Mutating a minibinder against an Immunity protein 35 domain-containing protein

The target is an Immunity protein 35 domain-containing protein from Streptosporangiaceae, or possibly one domain of it.

Target sequence: MLTEPEARRLAEAEIARLCEEGRAYFDPEDTFVVSAMEECSIGWVYHYQSARYLRTGESTAALGGNAPILIGRRNGAILPTGTAYPIEHYIRDHEVSGE

Starting binder: MVELTEEAKNLIDIALKLAEGKPVSYKVLNSYRDEDGNLIVQVLADSGKVYEVKFLYNEDGLYEDVFIKELTEEEKQRVLLAQ

Co-folded model of the target and the binder:
Amino acid sequence: MLTEPEARRLAEAEIARLCEEGRAYFDPEDTFVVSAMEECSIGWVYHYQSARYLRTGESTAALGGNAPILIGRRNGAILPTGTAYPIEHYIRDHEVSGE
Amino acid sequence: MVELTEEAKNLIDIALKLAEGKPVSYKVLNSYRDEDGNLIVQVLADSGKVYEVKFLYNEDGLYEDVFIKELTEEEKQRVLLAQ
Repeated sequence: MLTEPEARRLAEAEIARLCEEGRAYFDPEDTFVVSAMEECSIGWVYHYQSARYLRTGESTAALGGNAPILIGRRNGAILPTGTAYPIEHYIRDHEVSGE
Repeated sequence: MVELTEEAKNLIDIALKLAEGKPVSYKVLNSYRDEDGNLIVQVLADSGKVYEVKFLYNEDGLYEDVFIKELTEEEKQRVLLAQ
């Protein structure tokens, strides 16, 4: 079983990977940071956002299509989510599948 | 040209609204998959700006992230000439 700080480190690593995947599409000096965290039965949900947007409020820096990162409590697995539904839908799907 | 799902269209609407600062209509100029399998969509907004949108996929084929950038004038002209 993970602690929240351990799960956060895993989420931050995944967010850094996503940042590198999108590097060509935003300010090279910008980064993605955790903007909110929610604990649920199966783990932790981390929302992330452009650091520039959080600092400046400029809508052009805002991430709008980014799915939250769901870290499983048991082993730190990144459990797939998406943008088509609220996060509760994906949490429920993983609870049903026994994740 | 790759056919866009309703989810992809909704994400493009959101991304353009953020980029333009207001809701805008757009026309798809091109859609294709890059060498990593990501969906790339180029759109002409009613503002006259051309954007490129990149969709990342997770293992289940759901979009995990969406990036958008305004094309430079040179890039815009190349895309428009290919029409």

All structures and outcomes here are a model's predictions, untested by experiment.

What happens when the binder's strands take E52→K, K54→Y, L56→R and D65→N together? The original residues hydrogen-bond to target Y25, hydrogen-bond to target E21's backbone, rest against E21, and hydrogen-bond to target Y48, respectively. The candidate ranks about level, so the start remains the working design. In a shifted pose, binder R56 forms a salt bridge with target E21, Y54 meets target Y25 and F26, and N65 bonds to target A67's backbone. Binder E7 loses its contacts, perhaps offsetting these gains.

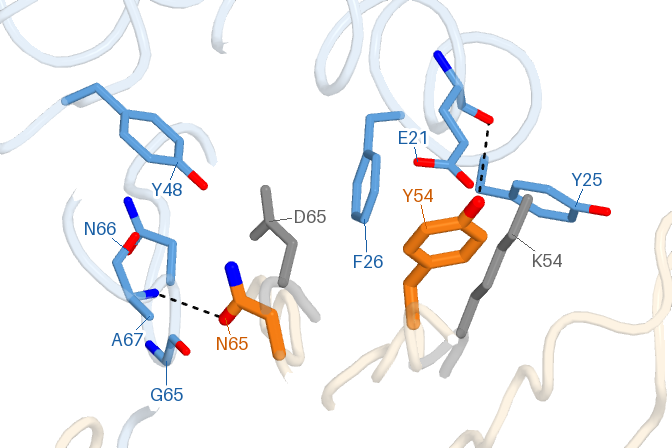
D65→N and K54→Y near target E21, Y25, Y48 and A67, with old side chains gray, new ones orange and target residues blue. In every panel, a dashed line is a polar contact in that particular model; only those that persist from model to model count as bonds in the text.

How do E7→F, G21→Q, K54→I and K69→W fare? In the binder's first helix, E7 hydrogen-bonds to target T83 and A84's backbone. Loop residue G21 grazes target S59, while K54 and K69 lie against target Y25. The candidate ranks worse, with no reliable pose. Lost hydrogen bonds may contribute, but no single mutation can be blamed.

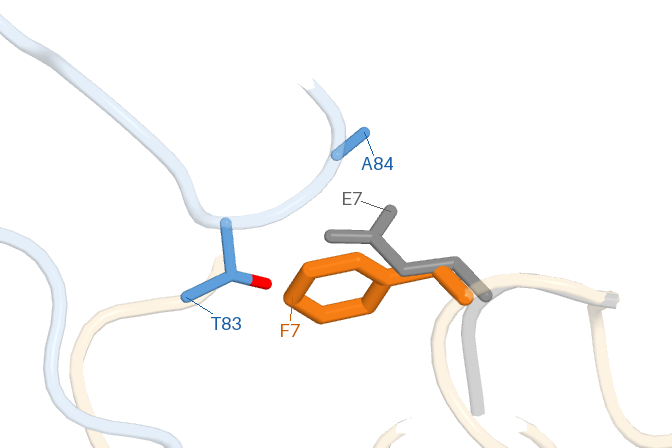
E7→F beside target T83 and A84.

What does E52→W do in strand 3, where the glutamate both touches and hydrogen-bonds to target Y25? It is predicted to be damaging, and the binder's placement becomes uncertain. Tryptophan is bulky and lacks glutamate's hydrogen-bond acceptors, which may suit this tyrosine poorly.

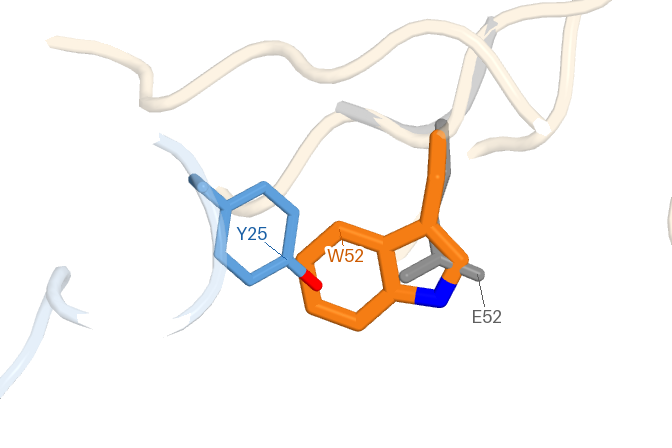
E52→W beside target Y25.

And F67→E in strand 4, where the ring nestles among target E21, G22, Y25 and F32? By the model, this candidate is less likely to bind. No clear pose emerges, plausibly because a negative charge replaces nonpolar packing next to target E21.

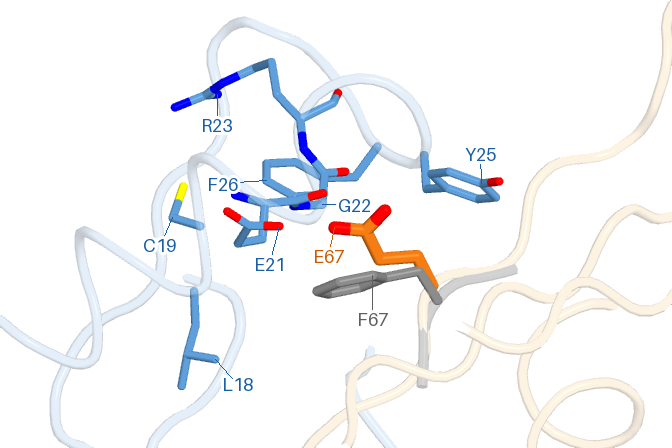
F67→E among target E21, G22, Y25 and F26.

What follows from D13→G, D46→E, Y63→I and D65→E? Binder D13 and D46 have no lasting target contact, Y63 brushes target A67, G82 and T83, and D65 bonds to target Y48. The set ranks worse and cannot be placed reliably. Glycine might loosen the first helix, though its effect is not isolated.

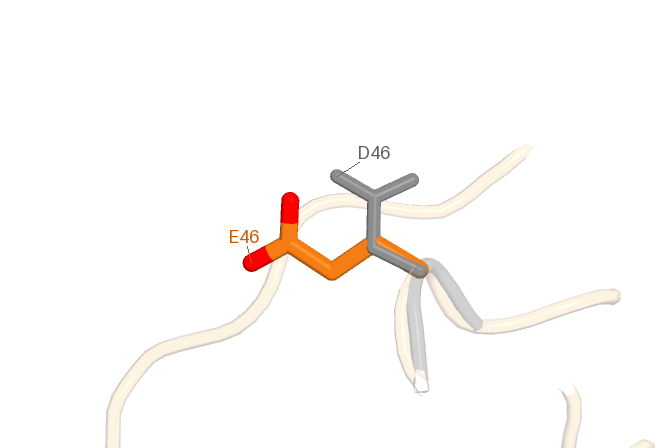
D46→E in a binder loop.

What comes of E64→L? This strand 4 glutamate forms a salt bridge with target R17, touches target L18 and pairs backbones with target A67, while sitting near the like-charged target E14. The candidate ranks far better and becomes the working design. Leucine keeps only the backbone bond; elsewhere, binder F67 gains target F26 and binder N58 loses its bond to target T81. In this setting, relief from repulsion may outweigh the lost salt bridge.

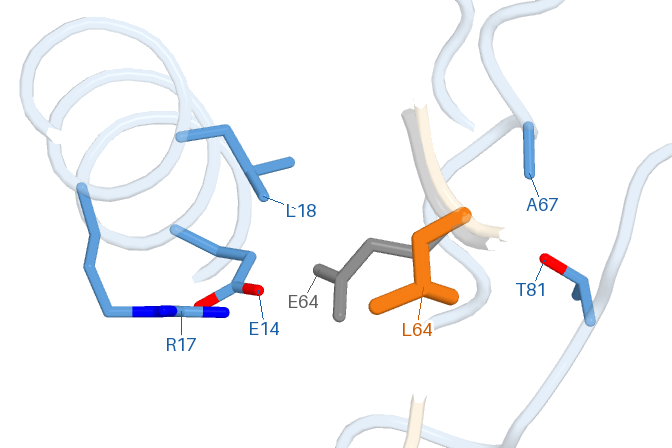
E64→L near target E14, R17, L18 and A67.

How does that design respond to I14→S, A19→L, D36→Y and I40→W? Binder I14 covers target G64, A19 and I40 skim target T60 and Y25 respectively, and D36 has no steady partner. Predicted binding is far weaker, with no dependable pose. Losing isoleucine's nonpolar cover is one possible cause among the four mutations.

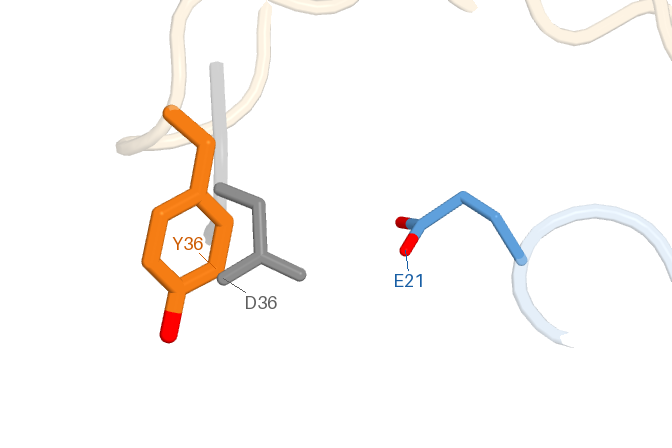
D36→Y near target E21.

Does K69→R matter, given that this strand 4 lysine leans on target Y25? It is predicted to be tolerated, and the working design stays as it is. Arginine touches the same ring, probably because it is also long, flexible and positive.

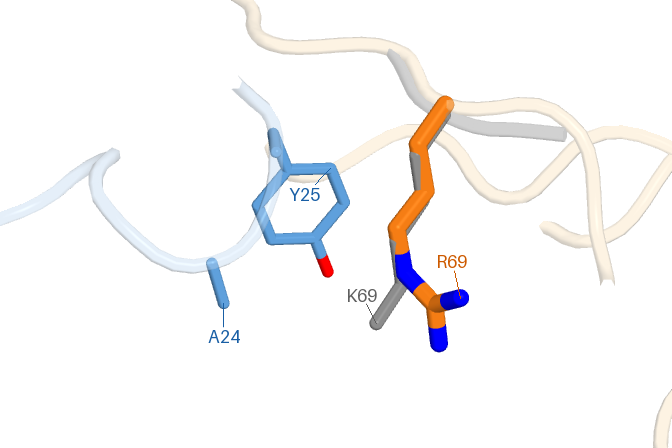
K69→R beside target A24 and Y25.

What about L18→R in the first helix, where the binder's leucine contacts target A62 and its backbone bonds to target S59? The candidate ranks far worse and has no trustworthy pose. A long, charged side chain probably fits poorly against the small nonpolar alanine.

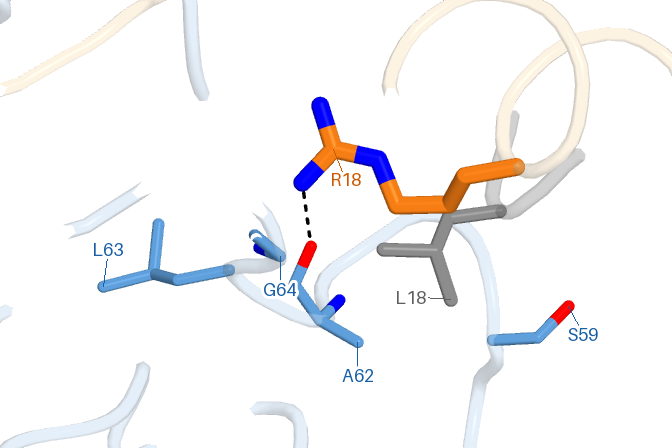
L18→R near target S59, A62, L63 and G64.

What does D65→E do alone, lengthening a side chain that bonds to target Y48 and touches target N66? The ranking holds about steady, and aspartate stays. Glutamate preserves both contacts, suggesting that either acid can serve here.

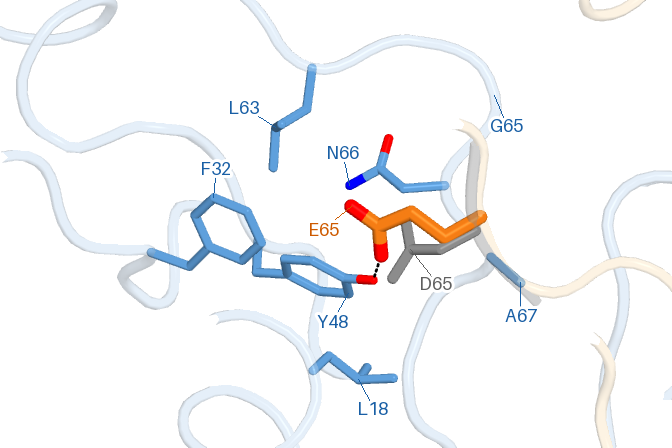
D65→E near target Y48 and N66.

How does A19→Q play out, at a helix position that only just reaches target T60? It is predicted to be advantageous and joins the working design. Glutamine rests on T60 and hydrogen-bonds to its backbone, while binder L18 adds packing against target S59. The longer reach and amide group likely supply what alanine cannot.

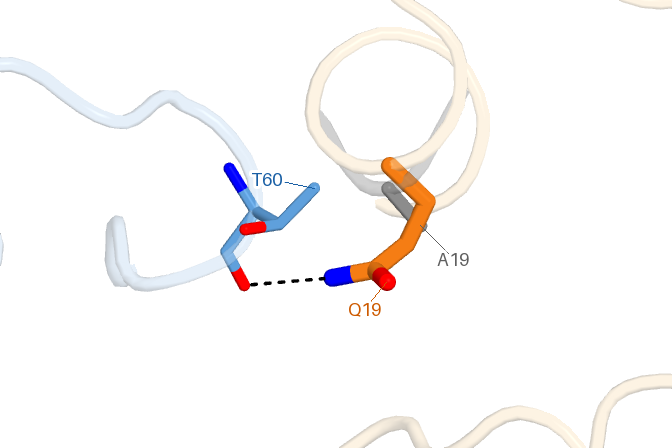
A19→Q beside target T60.

What if E52→R, D65→L, F67→Y and K69→G arrive together? Binder E52, F67 and K69 all contact target Y25, and D65 bonds to target Y48. The model finds this candidate far less likely to bind and settles on no pose. Disturbing several partners of Y25 may be responsible, as may removing the acid that faces Y48.

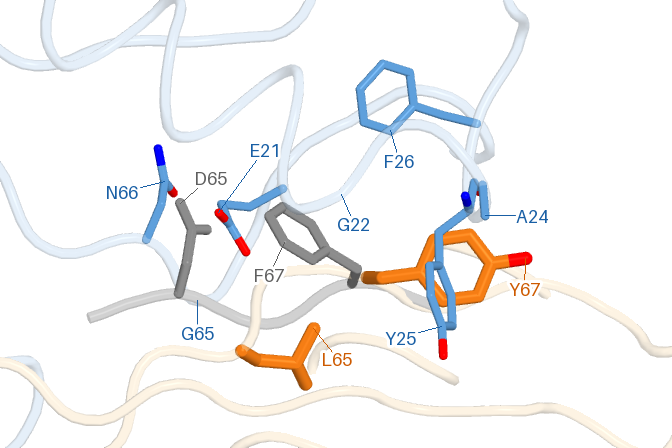
F67→Y and D65→L near target E21, Y25, F26 and N66.

Where do D60→K, Y63→I, L64→E and L81→A lead? In a binder loop, D60 grazes target P80 and Y63 now lies on target T83. Binder L64 pairs backbones with target A67, and L81, in the second helix, has no steady contact. The candidate ranks far better, and all four mutations carry forward. Binder K60 and E59 settle against target P80, I63 keeps target T83, L62 meets target T81, and N58 regains its bond to T81's backbone. The restored E64 again has target R17 as a partner and target E14 nearby. Closer loop packing may explain the gain, but no mutation is isolated. Since leucine wins at position 64 when tested alone, the return to glutamate need not itself be helpful.

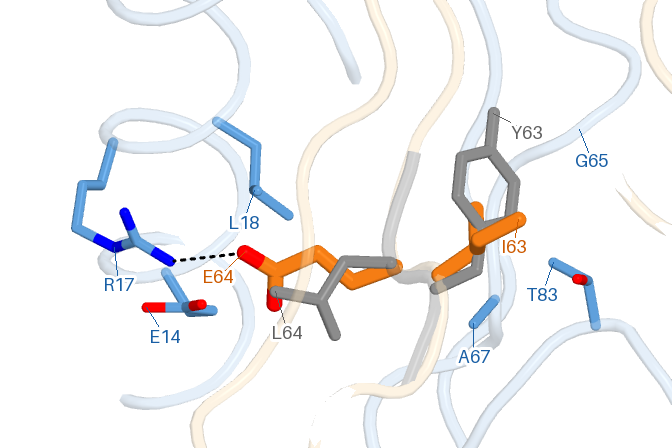
L64→E and Y63→I near target E14, R17, A67 and T83.

What changes with K60→S, where the lysine touches target P80? The rank is about the same, and lysine is retained. Serine also contacts P80, so a positive charge seems unnecessary here.

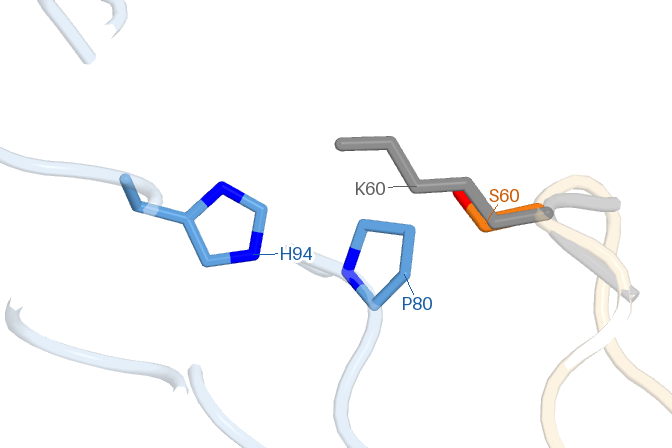
K60→S near target P80 and H94.

How does K69→I compare, exchanging the lysine on target Y25 for a branched side chain? This candidate is predicted to bind far more weakly. The binder adopts a different pose, in which I69 has no stable target contact. Isoleucine may lack the reach or charge that lysine and arginine share.

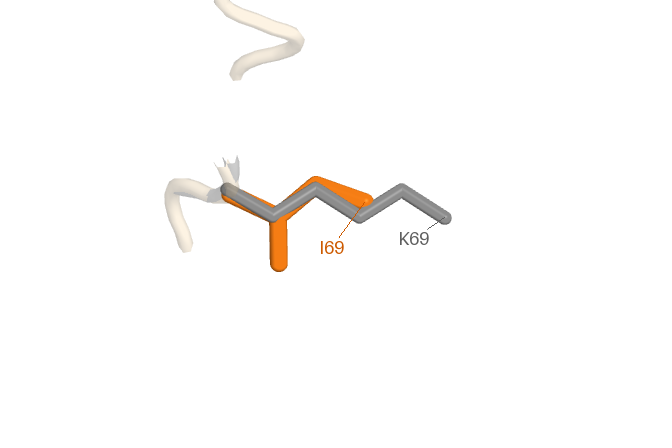
K69→I on the binder.

What is the effect of E59→V, at another loop position lying against target P80? Predicted binding is essentially unchanged, so glutamate remains. Valine only brushes the proline, suggesting that this particular contact contributes little.

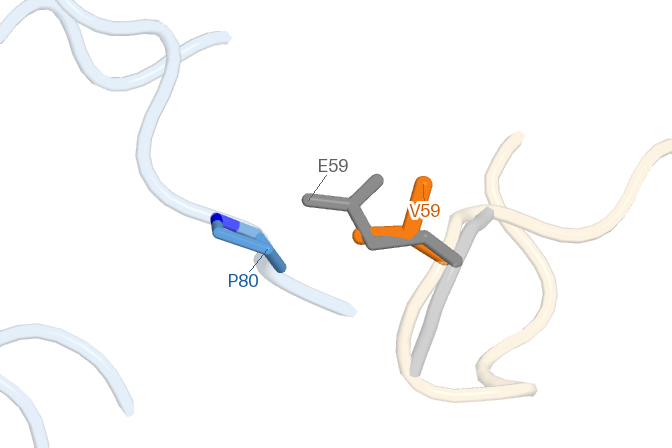
E59→V beside target P80.

How does E52→M fare in place of the glutamate that bonds to target Y25? It ranks far worse, leaving the pose unresolved. Methionine, like tryptophan, lacks a charged, strongly hydrogen-bonding tip. A need for one would also fit the tolerated lysine, which bonds to Y25's backbone, albeit alongside three other mutations.

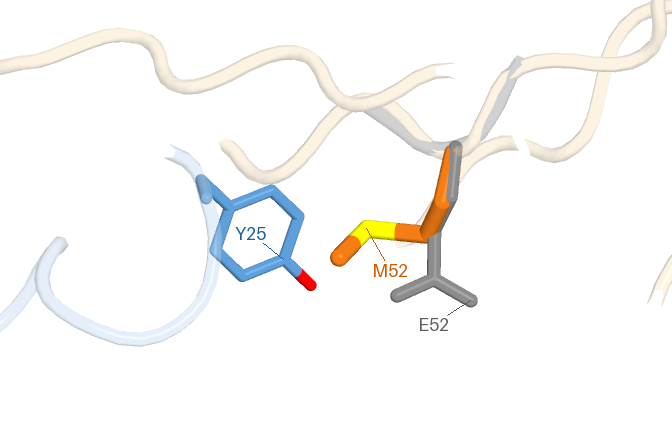
E52→M beside target Y25.

What does F67→A do to the binder, whose ring sits among target E21, G22, Y25 and F32? It is predicted to be severely damaging, and no convincing pose is found. Since alanine and glutamate both lose ground, the missing ring probably matters, beyond any penalty for charge.

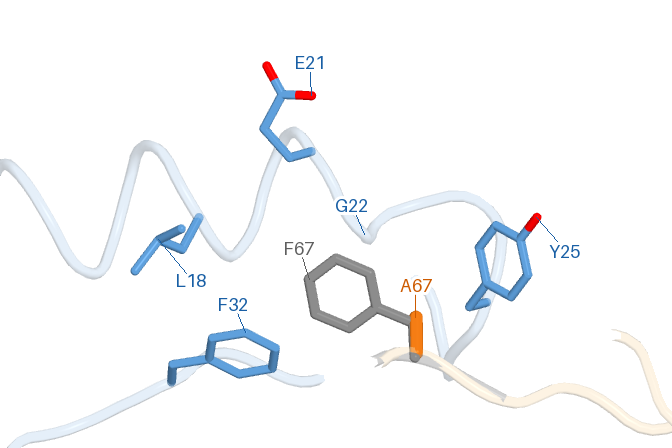
F67→A among target E21, G22, Y25 and F32.

The best design overall carries A19→Q, D60→K, Y63→I and L81→A, with position 64 back at its starting glutamate. It ranks far better than the start, and its interface is predicted with confidence.

Final binder: MVELTEEAKNLIDIALKLQEGKPVSYKVLNSYRDEDGNLIVQVLADSGKVYEVKFLYNEKGLIEDVFIKELTEEEKQRVLAAQ

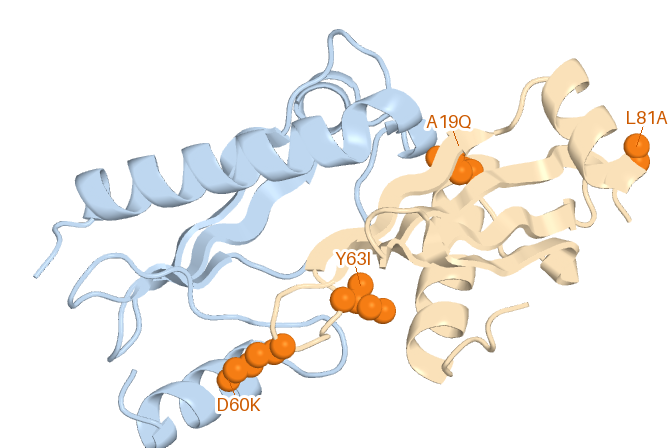
The final complex, with the target pale blue, the binder pale orange and side chains that differ from the start as orange spheres.

The predictions favor a binder that surrounds target Y25 with phenylalanine at 67, a hydrogen-bonding side chain such as glutamate at 52, and lysine or arginine at 69. Along strand 4, either acid at 65 serves target Y48, and position 64 pairs backbones with target A67. Leucine is favored at 64 in the only single-mutation comparison, although the best design has glutamate.

On the binder's first helix, the favored arrangement has leucine at 18 against target A62 and glutamine at 19 reaching target T60. It also retains polar E7 and nonpolar L11 and I14, none of which is tested alone. The binder loop from 58 to 63 lies along target P80 to T83, with room for variation at 59 and 60. The predictions argue against removing the ring at 67, placing methionine or tryptophan at 52, shortening 69 to isoleucine, or putting arginine at 18.